# Fitting a minibinder to an octopus peptidylprolyl isomerase

How does a small protein hold on to a surface that is both charged and greasy? This site on an octopus peptidylprolyl isomerase is mostly helical, with arginines and lysines set among leucines, a histidine, a tyrosine and a few acidic residues. Covering its nonpolar atoms is favorable, but any polar group stripped of water needs a new partner.

Target sequence: MANSDSSLIDMKYKQNIDERIETAKTLKNEGNEFYKEKKYRQATGKYHRALLQLKLNMDNVCRPLTDCLQQSPDSFPSYNVPVDYRQTISAIQADCYNNLAACLLHKEDTNYDRIIEYCDLVLAIYPENLKAAFRKCMALYHMKKYEEALEDLQSLSHKHPEDLAIKRYIKLCEAEVRKHNRSIKKTYQEMFNEMNKHSKEVNAVH

Starting minibinder, 73 residues: SISPALLIELRKMMKIVRMVQEDNDGGDDDDMNELFRDVLRELYQLKKQNKDDPEAVELIEQAIRIVESYMNQ

The predicted pose of the binder on its target:
């Protein structure tokens, strides 16, 4: 008898969460349809709208347990959301971040730092997500961070030894690292040869 | 004083707005405008919920003006 008002509040809160989750799923699915049509700009808009549904006002019912964690507003915790809802929300968020990274990879002159940011958001939820980890490596490669990409790609290839796309990017990164090292060596040799030639000329005039 | 929950929610919402603006290079797109309208709808709901706190209302109105400026580009 004592908690009939509390039960009604919990029911309204649960219905609100359910509605937001269903709206986010619908927006994500619409984004996926645009993606299949290669309409990546429109897909991006849908994925962001889905993410908006899942970030707003999710914590206001289960509030007392989160008062000691309020020092970091940039984190993505759902402290006041029941555990089964948190897993569902995180799965939708990870799908949207992965799909946003995929959309940006199709854009010419894209923002590779943003792609890495989306991939890192996926990896914070699912550390073993191959798509996000590989897309991050692709972004690093395009930013000419070949040694950093190579390190991560080698770790991925160890875990997925049959994946030919990973091995292809390893070879691409290795070739670029070798090319860079040859260029440095050539520049150093040219500088050393000029210093050596100058020294011989001074001594010979002696 | 402004509640930490409101600050967290505003920061999350405005981060999404910023990411969309940066990802789209400020282009005019129906789905972007729908996102900004969705954000404005949420901001007006927050304003109504916090109507008795003038500091909260002012902060929410600042967020509204920022979103509206992106829609007018």
């Amino acid at each position: 008898m004592a908690n009939s008002d509390s039960s009604l509040i919990d029911m309204k809160y649960k219905q609100n969460i359910d509605e937001r989750i269903e709206t986010a799923k619908t927006l994500k699915n619409e984004g996926n349809e645009f993606y299949k049509e290669k309409k990546y700009r429109q897909a991006t808009g849908k994925y962001h709208r889905a993410l908006l549904q899942l970030k707003l006002n999710m914590d206001n019912v289960c509030r007392p347990l989160t008062d000691c964690l309020q020092q970091s507003p940039d984190s993505f915790p759902s402290y006041n959301v029941p555990v089964d809802y948190r897993q569902t929300i995180s799965a939708i968020q990870a799908d949207c971040y992965n799909n946003l990274a995929a959309c940006l990879l199709h854009k010419e002159d894209t923002n590779y730092d943003r792609i890495i940011e989306y991939c890192d958001l996926v990896l914070a939820i699912y550390p073993e997500n191959l798509k996000a980890a590989f897309r991050k490596c692709m972004a690093l490669y395009h930013m000419k961070k070949y040694e950093e990409a190579l390190e991560d790609l080698q770790s991925l290839s160890h875990k997925h030894p049959e994946d030919l796309a990973i091995k292809r990017y390893i070879k691409l990164c290795e070739a670029e690292v070798r090319k860079h090292n040859r260029s440095i060596k050539k520049t150093y040799q040219e500088m050393f040869n000029e210093m050596n030639k100058h020294s011989k000329e001074v001594n010979a005039v002696h | 004083s402004i509640s930490p929950a409101l600050l967290i929610e505003l920061r999350k919402m405005m981060k999404i707005v910023r990411m969309v603006q940066e990802d789209n290079d400020g282009g005019d797109d129906d789905d972007m405008n729908e996102l900004f309208r969705d954000v404005l709808r949420e901001l007006y709901q927050l304003k109504k919920q916090n109507k008795d706190d003038p500091e909260a209302v002012e902060l929410i109105e600042q967020a509204i003006r920022i979103v509206e400026s992106y829609m007018n580009q």

The structures and binding changes described here are a computer model's predictions, not experimental observations. Each mutant is made from, and compared with, the best binder so far, called the baseline.

## V20I and N24D

What happens when binder Val20 in helix 1 becomes isoleucine and Asn24 in the following loop becomes aspartate?

Prediction: Predicted affinity is lower, so neither mutation is kept. In the baseline, Val20 rests against target His48 and Asn24 against target Arg41. The mutant cannot be placed reliably on the target, leaving no new contacts to show which mutation is responsible.

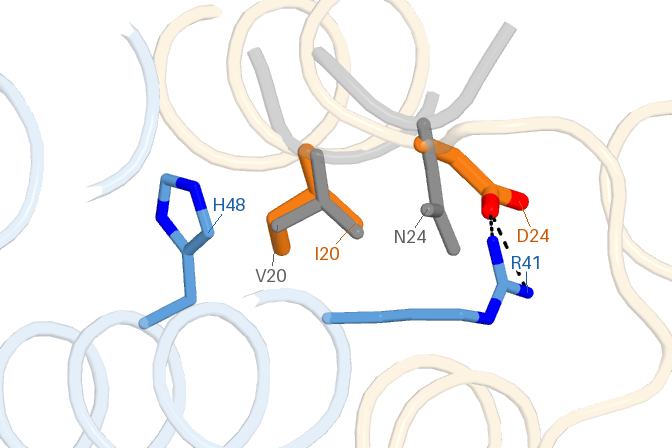
V20I and N24D near target Arg41 and His48, with old side chains in gray, new ones in orange and target residues in blue. Each close-up shows one of several predicted models, with close polar atoms joined by dashes; the text goes by what most predictions agree on, which may be fewer bonds.

## R11A

Does trimming binder Arg11 in helix 1 to alanine matter?

Prediction: Predicted affinity is about the same, and the baseline stays. Neither side chain has a lasting contact with the target. The binder does shift, its Glu42 leaving target Leu56 and forming a salt bridge with target Lys55.

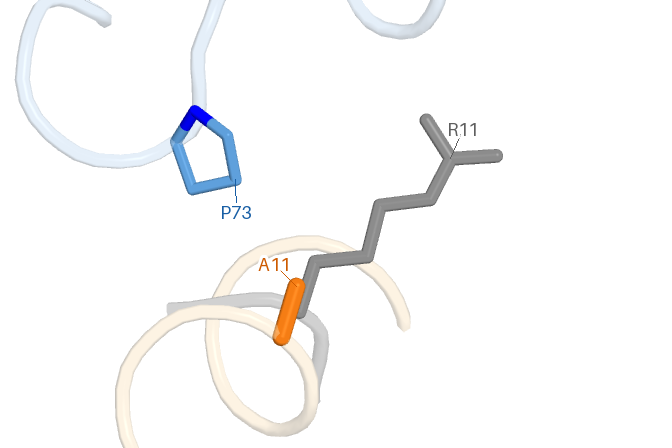
R11A, shown with target Pro73.

## E9A and G27S

What follows from alanine in place of binder Glu9 in helix 1, with serine for the loop residue Gly27?

Prediction: The pair has lower predicted affinity and is dropped. Glu9 originally leans on target Leu56, while Gly27 only grazes target Arg41. The mutant's position is uncertain, so its contacts offer no explanation.

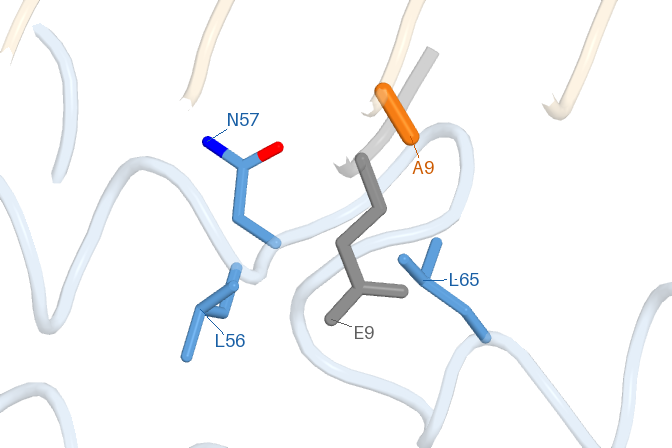
E9A beside target Leu56, Asn57 and Leu65.

## M13K and E22W

How does the binder fare with lysine for Met13 and tryptophan for Glu22, both in helix 1?

Prediction: Predicted affinity is lower, and the baseline stands. Met13 lies against target Leu56, and Glu22 forms a salt bridge with target Arg114. No dependable arrangement emerges for the mutant. Either a charge beside the leucine or the loss of the ion pair could be to blame.

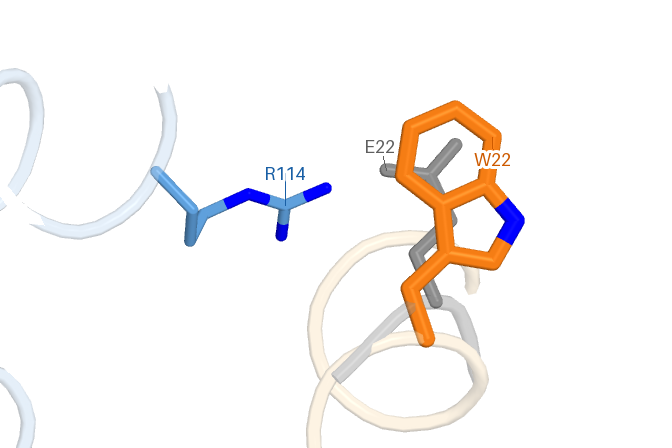
E22W beside target Arg114.

## N24H

What if the binder's loop residue Asn24 becomes histidine?

Prediction: There is little change in predicted affinity, so asparagine stays. Both side chains sit against target Arg41, which suggests that the ring does much the same job as the amide.

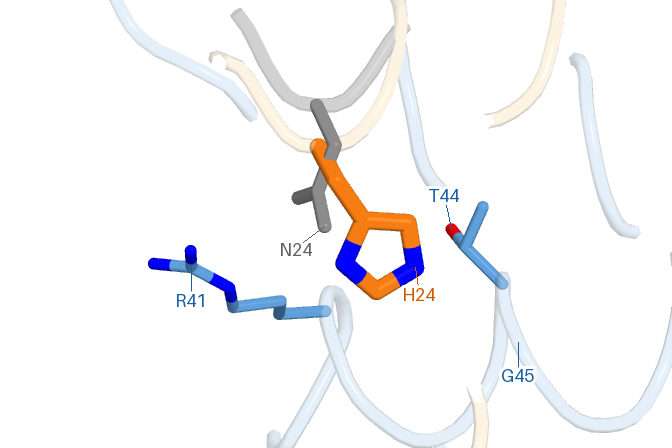
N24H near target Arg41, Thr44 and Gly45.

## E22I

What does isoleucine do in place of binder Glu22 in helix 1?

Prediction: This single mutation gives lower predicted affinity and is discarded. Isoleucine cannot reproduce the salt bridge from Glu22 to target Arg114, and the mutant has no well-defined placement. The likely lesson is that the carboxylate matters here.

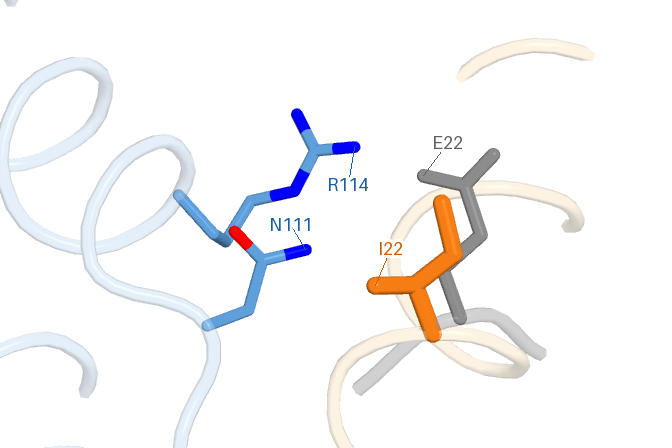
E22I near target Asn111 and Arg114.

## E22K and D25E

Suppose binder Glu22 in helix 1 becomes lysine and Asp25 in the loop becomes glutamate: what then?

Prediction: Predicted affinity is lower, leaving the baseline in place. Glu22 pairs with target Arg114, whereas Asp25 just brushes target Lys107. The mutant's contacts are unresolved, but replacing an ion pair with two positive charges is a plausible cause, in line with the other replacements of Glu22.

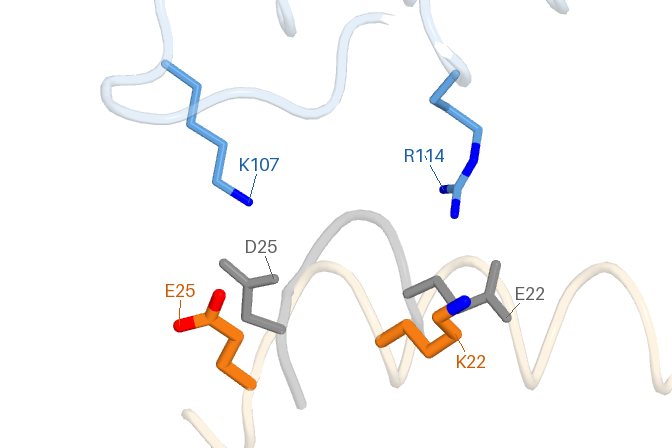
E22K and D25E with target Lys107 and Arg114.

## V20F

What comes of exchanging binder Val20 in helix 1 for phenylalanine?

Prediction: Predicted affinity is much higher, and this mutant becomes the baseline. Valine meets only target His48, while the phenyl ring spreads across target Thr44, Gly45 and His48. Glycine has no side chain, so it probably leaves a hollow that a flat ring can cover better than valine or isoleucine.

Elsewhere, binder Met13 reaches target Leu52, binder Asp31 meets target Gln42, and binder Glu34 gains a salt bridge with target Arg49. Binder Asp23 loses its hydrogen bond to target His48.

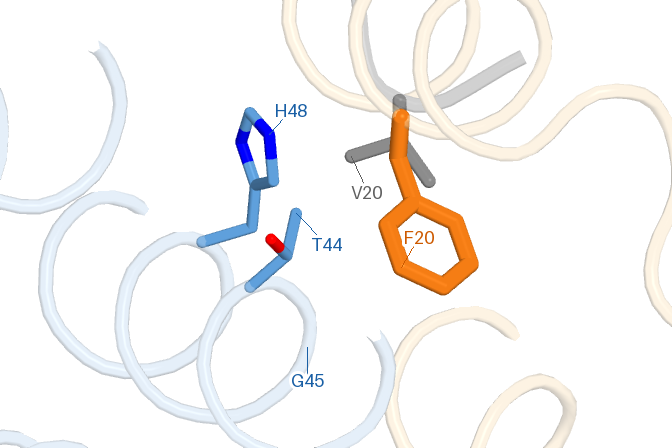
V20F with target Thr44, Gly45 and His48.

## M19N and D23E

How does the binder respond to asparagine for Met19 and glutamate for Asp23, a turn apart in helix 1?

Prediction: Together they give higher predicted affinity, and both join the baseline. Met19 lies across target Arg114, Glu117 and Tyr118, with a backbone hydrogen bond to Arg114. The smaller Asn19 stays against Arg114 and hydrogen-bonds to both it and Tyr118.

Glu23 retains the aspartate's contacts with target Leu104, Lys107, Arg114 and Tyr118, and restores the hydrogen bond to target His48, probably through its longer reach. The richer polar network may explain the gain, though neither mutation can be credited alone.

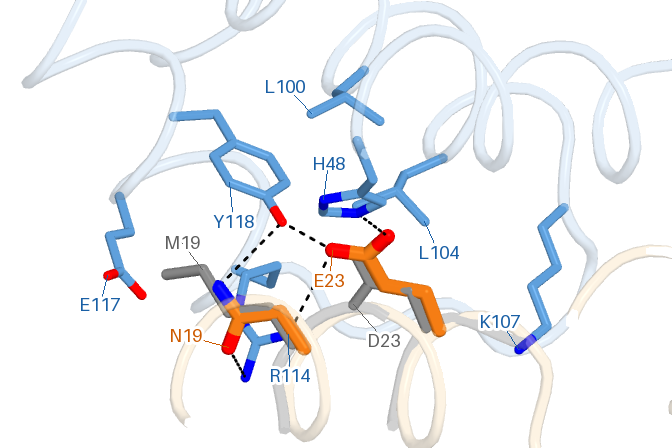
M19N and D23E among target His48, Leu104, Lys107, Arg114, Glu117 and Tyr118.

## K12E and D31V

What results from glutamate for binder Lys12 in helix 1 and valine for Asp31 in helix 2?

Prediction: Predicted affinity is roughly unchanged, and the pair is not adopted. Lys12 touches target Lys55 and forms a salt bridge with target Asp59, whereas Glu12 merely skims Lys55. Val31 meets target Gln42 as the aspartate does. Salt bridges from binder Lys15 to target Glu117 and from binder Glu34 to target Lys46 also disappear, so some ion pairs seem dispensable.

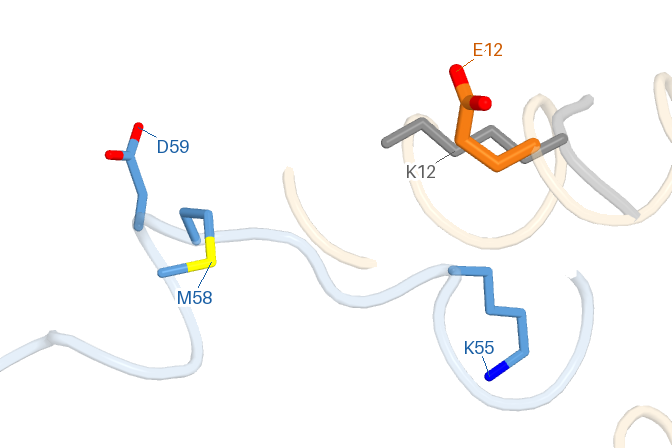
K12E near target Lys55, Met58 and Asp59.

## N24V and D53N

What about two mutations in the binder's loops, Asn24 to valine and Asp53 to asparagine?

Prediction: The mutant's predicted affinity is higher, so both are carried forward. Val24 keeps the contact with target Arg41 and adds target Thr44, while binder Asp31 parts from target Gln42. Binder residue 53 has no persistent contact in either form. Valine may extend the nonpolar patch around binder Phe20, but its effect is not separated from that of D53N.

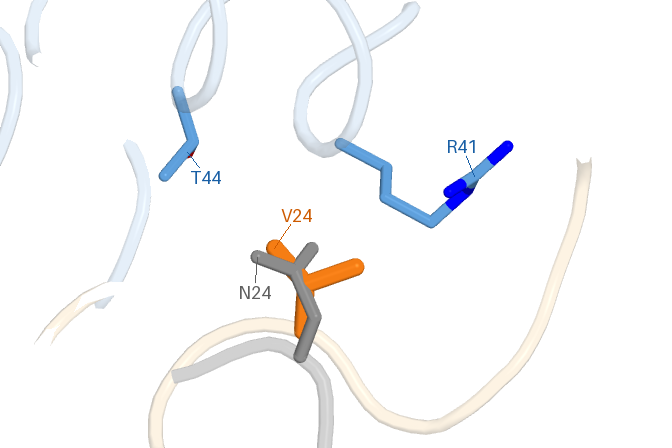
N24V beside target Arg41 and Thr44.

## N19K and D31E

What happens with lysine for binder Asn19 in helix 1 and glutamate for Asp31 in helix 2?

Prediction: Predicted affinity comes out lower, and the baseline holds. Lys19 gives up the hydrogen bonds to target Arg114 and Tyr118 and approaches the like charge of target Lys55. It pairs with target Glu117, but binder Lys15 loses that same partner. Residue 31, previously free, now touches target Gln42 and forms salt bridges with target Lys46 and Arg49. The added ion pairs apparently do not repay the losses.

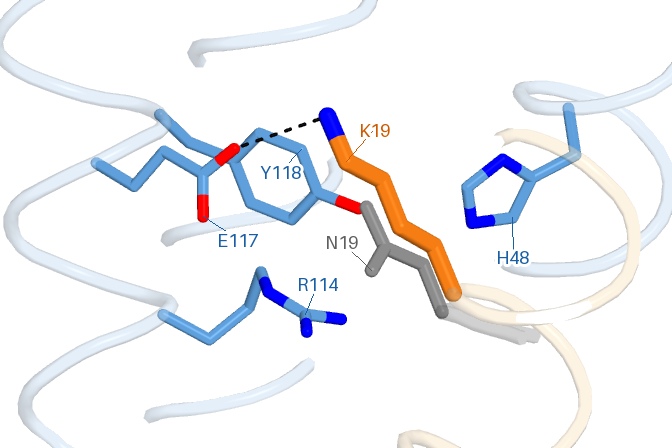
N19K among target His48, Arg114, Glu117 and Tyr118.

## D28S and E34G

What is the effect of serine for binder Asp28 in the loop and glycine for Glu34 in helix 2?

Prediction: Predicted affinity stays about level, and neither is kept. Residue 28 has no regular partner before or after. Glu34 forms salt bridges with target Lys46 and Arg49, while glycine scarcely reaches Arg49. Those bridges may be worth little in competition with water, or a new backbone hydrogen bond between binder Val24 and target Arg41 may compensate.

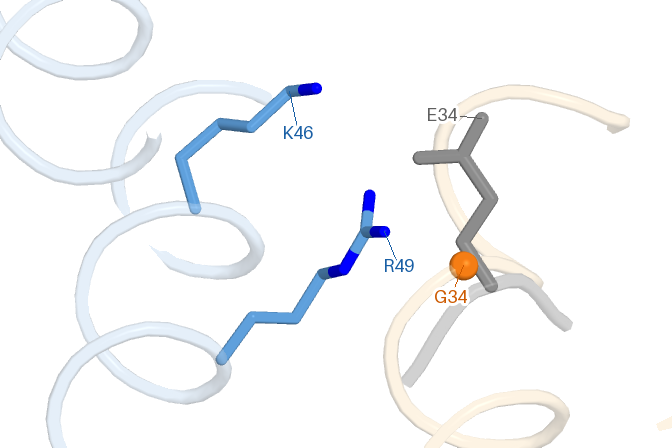
E34G with target Lys46 and Arg49.

## L35F

How does phenylalanine compare with binder Leu35 in helix 2?

Prediction: With the ring, predicted affinity is lower, so leucine remains. Both residues lie against target His48 and Arg49. However, binder Met13 and Ile16 lose contact with target Leu52, Ile16 also leaves His48, and binder Lys15 nears the like charge of target Arg114. The extra bulk may pry helix 1 from its seat.

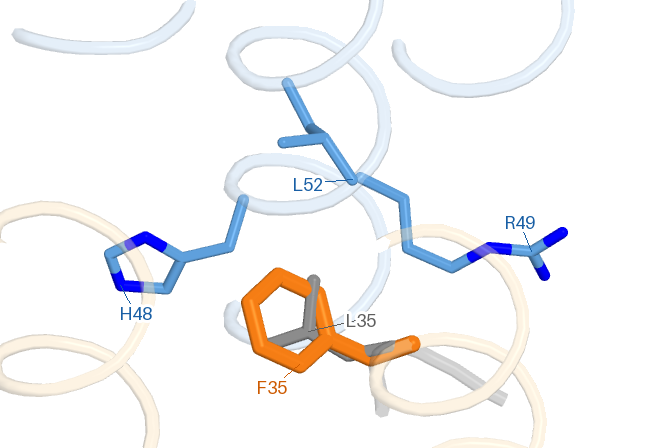
L35F near target His48, Arg49 and Leu52.

## E9W and E42Y

What if binder Glu9 in helix 1 becomes tryptophan and Glu42 in helix 2 becomes tyrosine?

Prediction: Lower predicted affinity rules this pair out. Glu9 loses its salt bridge with target Lys55, and Glu42 its bridge with target Arg20. Trp9 instead meets target Met58 and Val61, and Tyr42 meets target Leu52 and Met58. The binder moves, drawing its Ile16 away from target His48 and Leu52, so the new contacts seem to come at the expense of central ones.

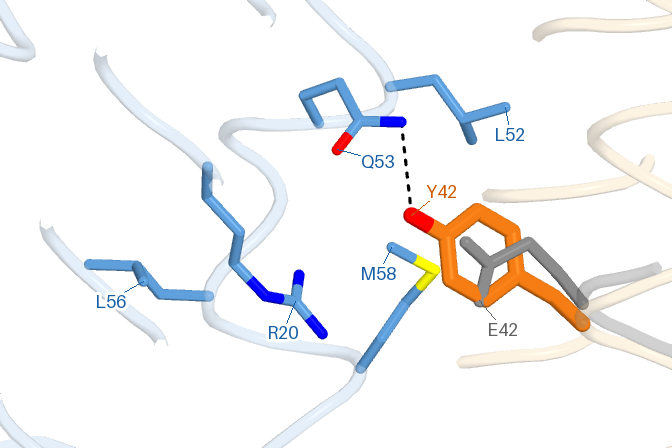
E42Y with target Arg20, Leu52 and Met58.

## E22W and E23Q

What follows when binder Glu22 and Glu23 in helix 1 become tryptophan and glutamine?

Prediction: Predicted affinity is much lower, and both glutamates stay. Each forms a salt bridge with target Arg114. Trp22 only leans on that arginine, and Gln23 lacks the charge despite keeping hydrogen bonds to target His48 and Tyr118. Lost charge pairing is the likely cause, although each mutation's share is unknown.

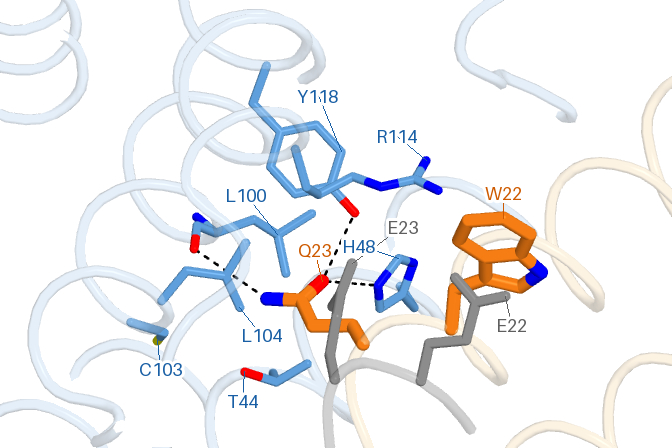
E22W and E23Q among target Thr44, His48, Leu104, Arg114 and Tyr118.

## N19Y and F20N

How does the binder fare with tyrosine for Asn19 and asparagine for Phe20 in helix 1?

Prediction: This mutant has far lower predicted affinity and is set aside. Tyr19 touches target Arg114 and Tyr118 but hydrogen-bonds to target Glu117 in their place. Asn20 hydrogen-bonds to target His48 yet leaves target Thr44 and Gly45 uncovered. The binder shifts, and its Glu23 loses target His48 and Leu104. Removing the phenyl ring is plausibly costly, given V20F, but N19Y may contribute too.

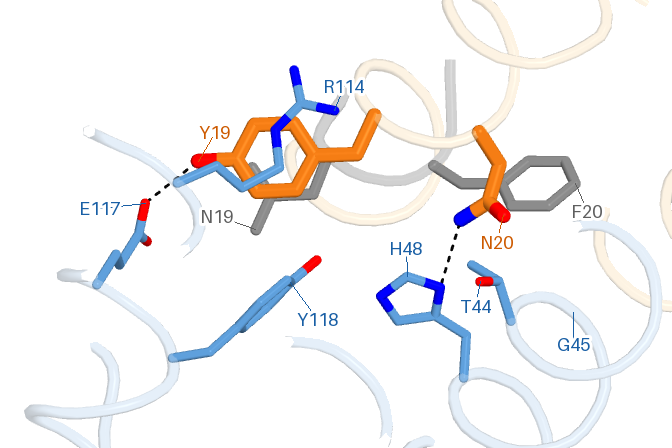
N19Y and F20N with target Thr44, Gly45, His48, Arg114, Glu117 and Tyr118.

## S1G

Does glycine in place of Ser1, at the binder's amino terminus, make a difference?

Prediction: Predicted affinity is essentially the same, and serine is retained. Neither residue engages the target consistently.

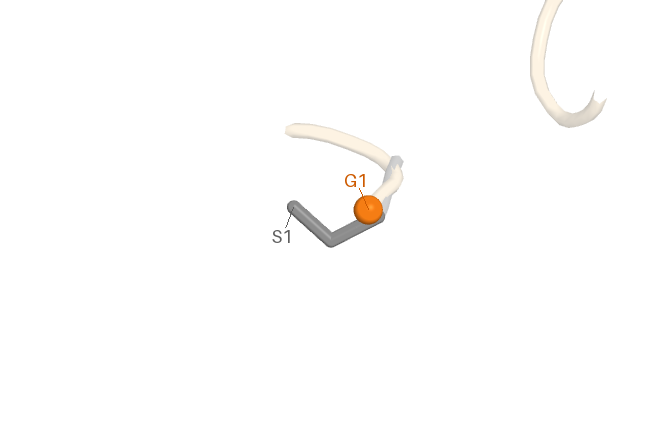
S1G, with no target residue near enough to draw.

## What this target wants from a binder

The best design carries M19N, V20F, D23E, N24V and D53N. Its predicted affinity is much higher than that of the start, and its interface is modelled with confidence.

Final sequence: SISPALLIELRKMMKIVRNFQEEVDGGDDDDMNELFRDVLRELYQLKKQNKDNPEAVELIEQAIRIVESYMNQ

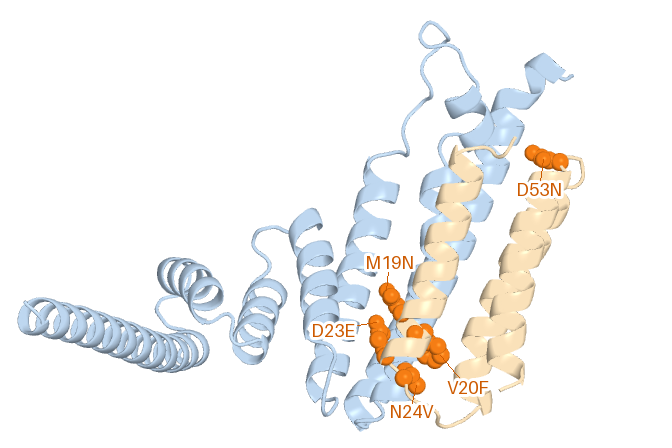
The whole final complex, with the target in pale blue, the binder in pale orange and side chains that differ from the start as orange spheres.

The predictions favor an aromatic ring at binder position 20, covering target Thr44, Gly45 and His48, which is the one gain traced to a single mutation. They also favor glutamates at binder positions 22 and 23, both paired with target Arg114. A compact hydrogen-bonding asparagine at 19 and a small nonpolar valine at 24 suit this region too, although these two and Glu23 each arrive alongside another mutation.

Binder Met13, Ile16, Leu35 and Val39 supply nonpolar contacts around target His48 and Leu52, with leucine preferred to phenylalanine at 35. Binder Glu9, Asp38 and Glu42 pair with surrounding positive charges, while the acids at binder positions 31 and 34 appear more replaceable.

The predictions argue against removing the negative charge facing target Arg114, making binder position 20 small and polar, or adding bulk that draws binder Ile16 away from the target.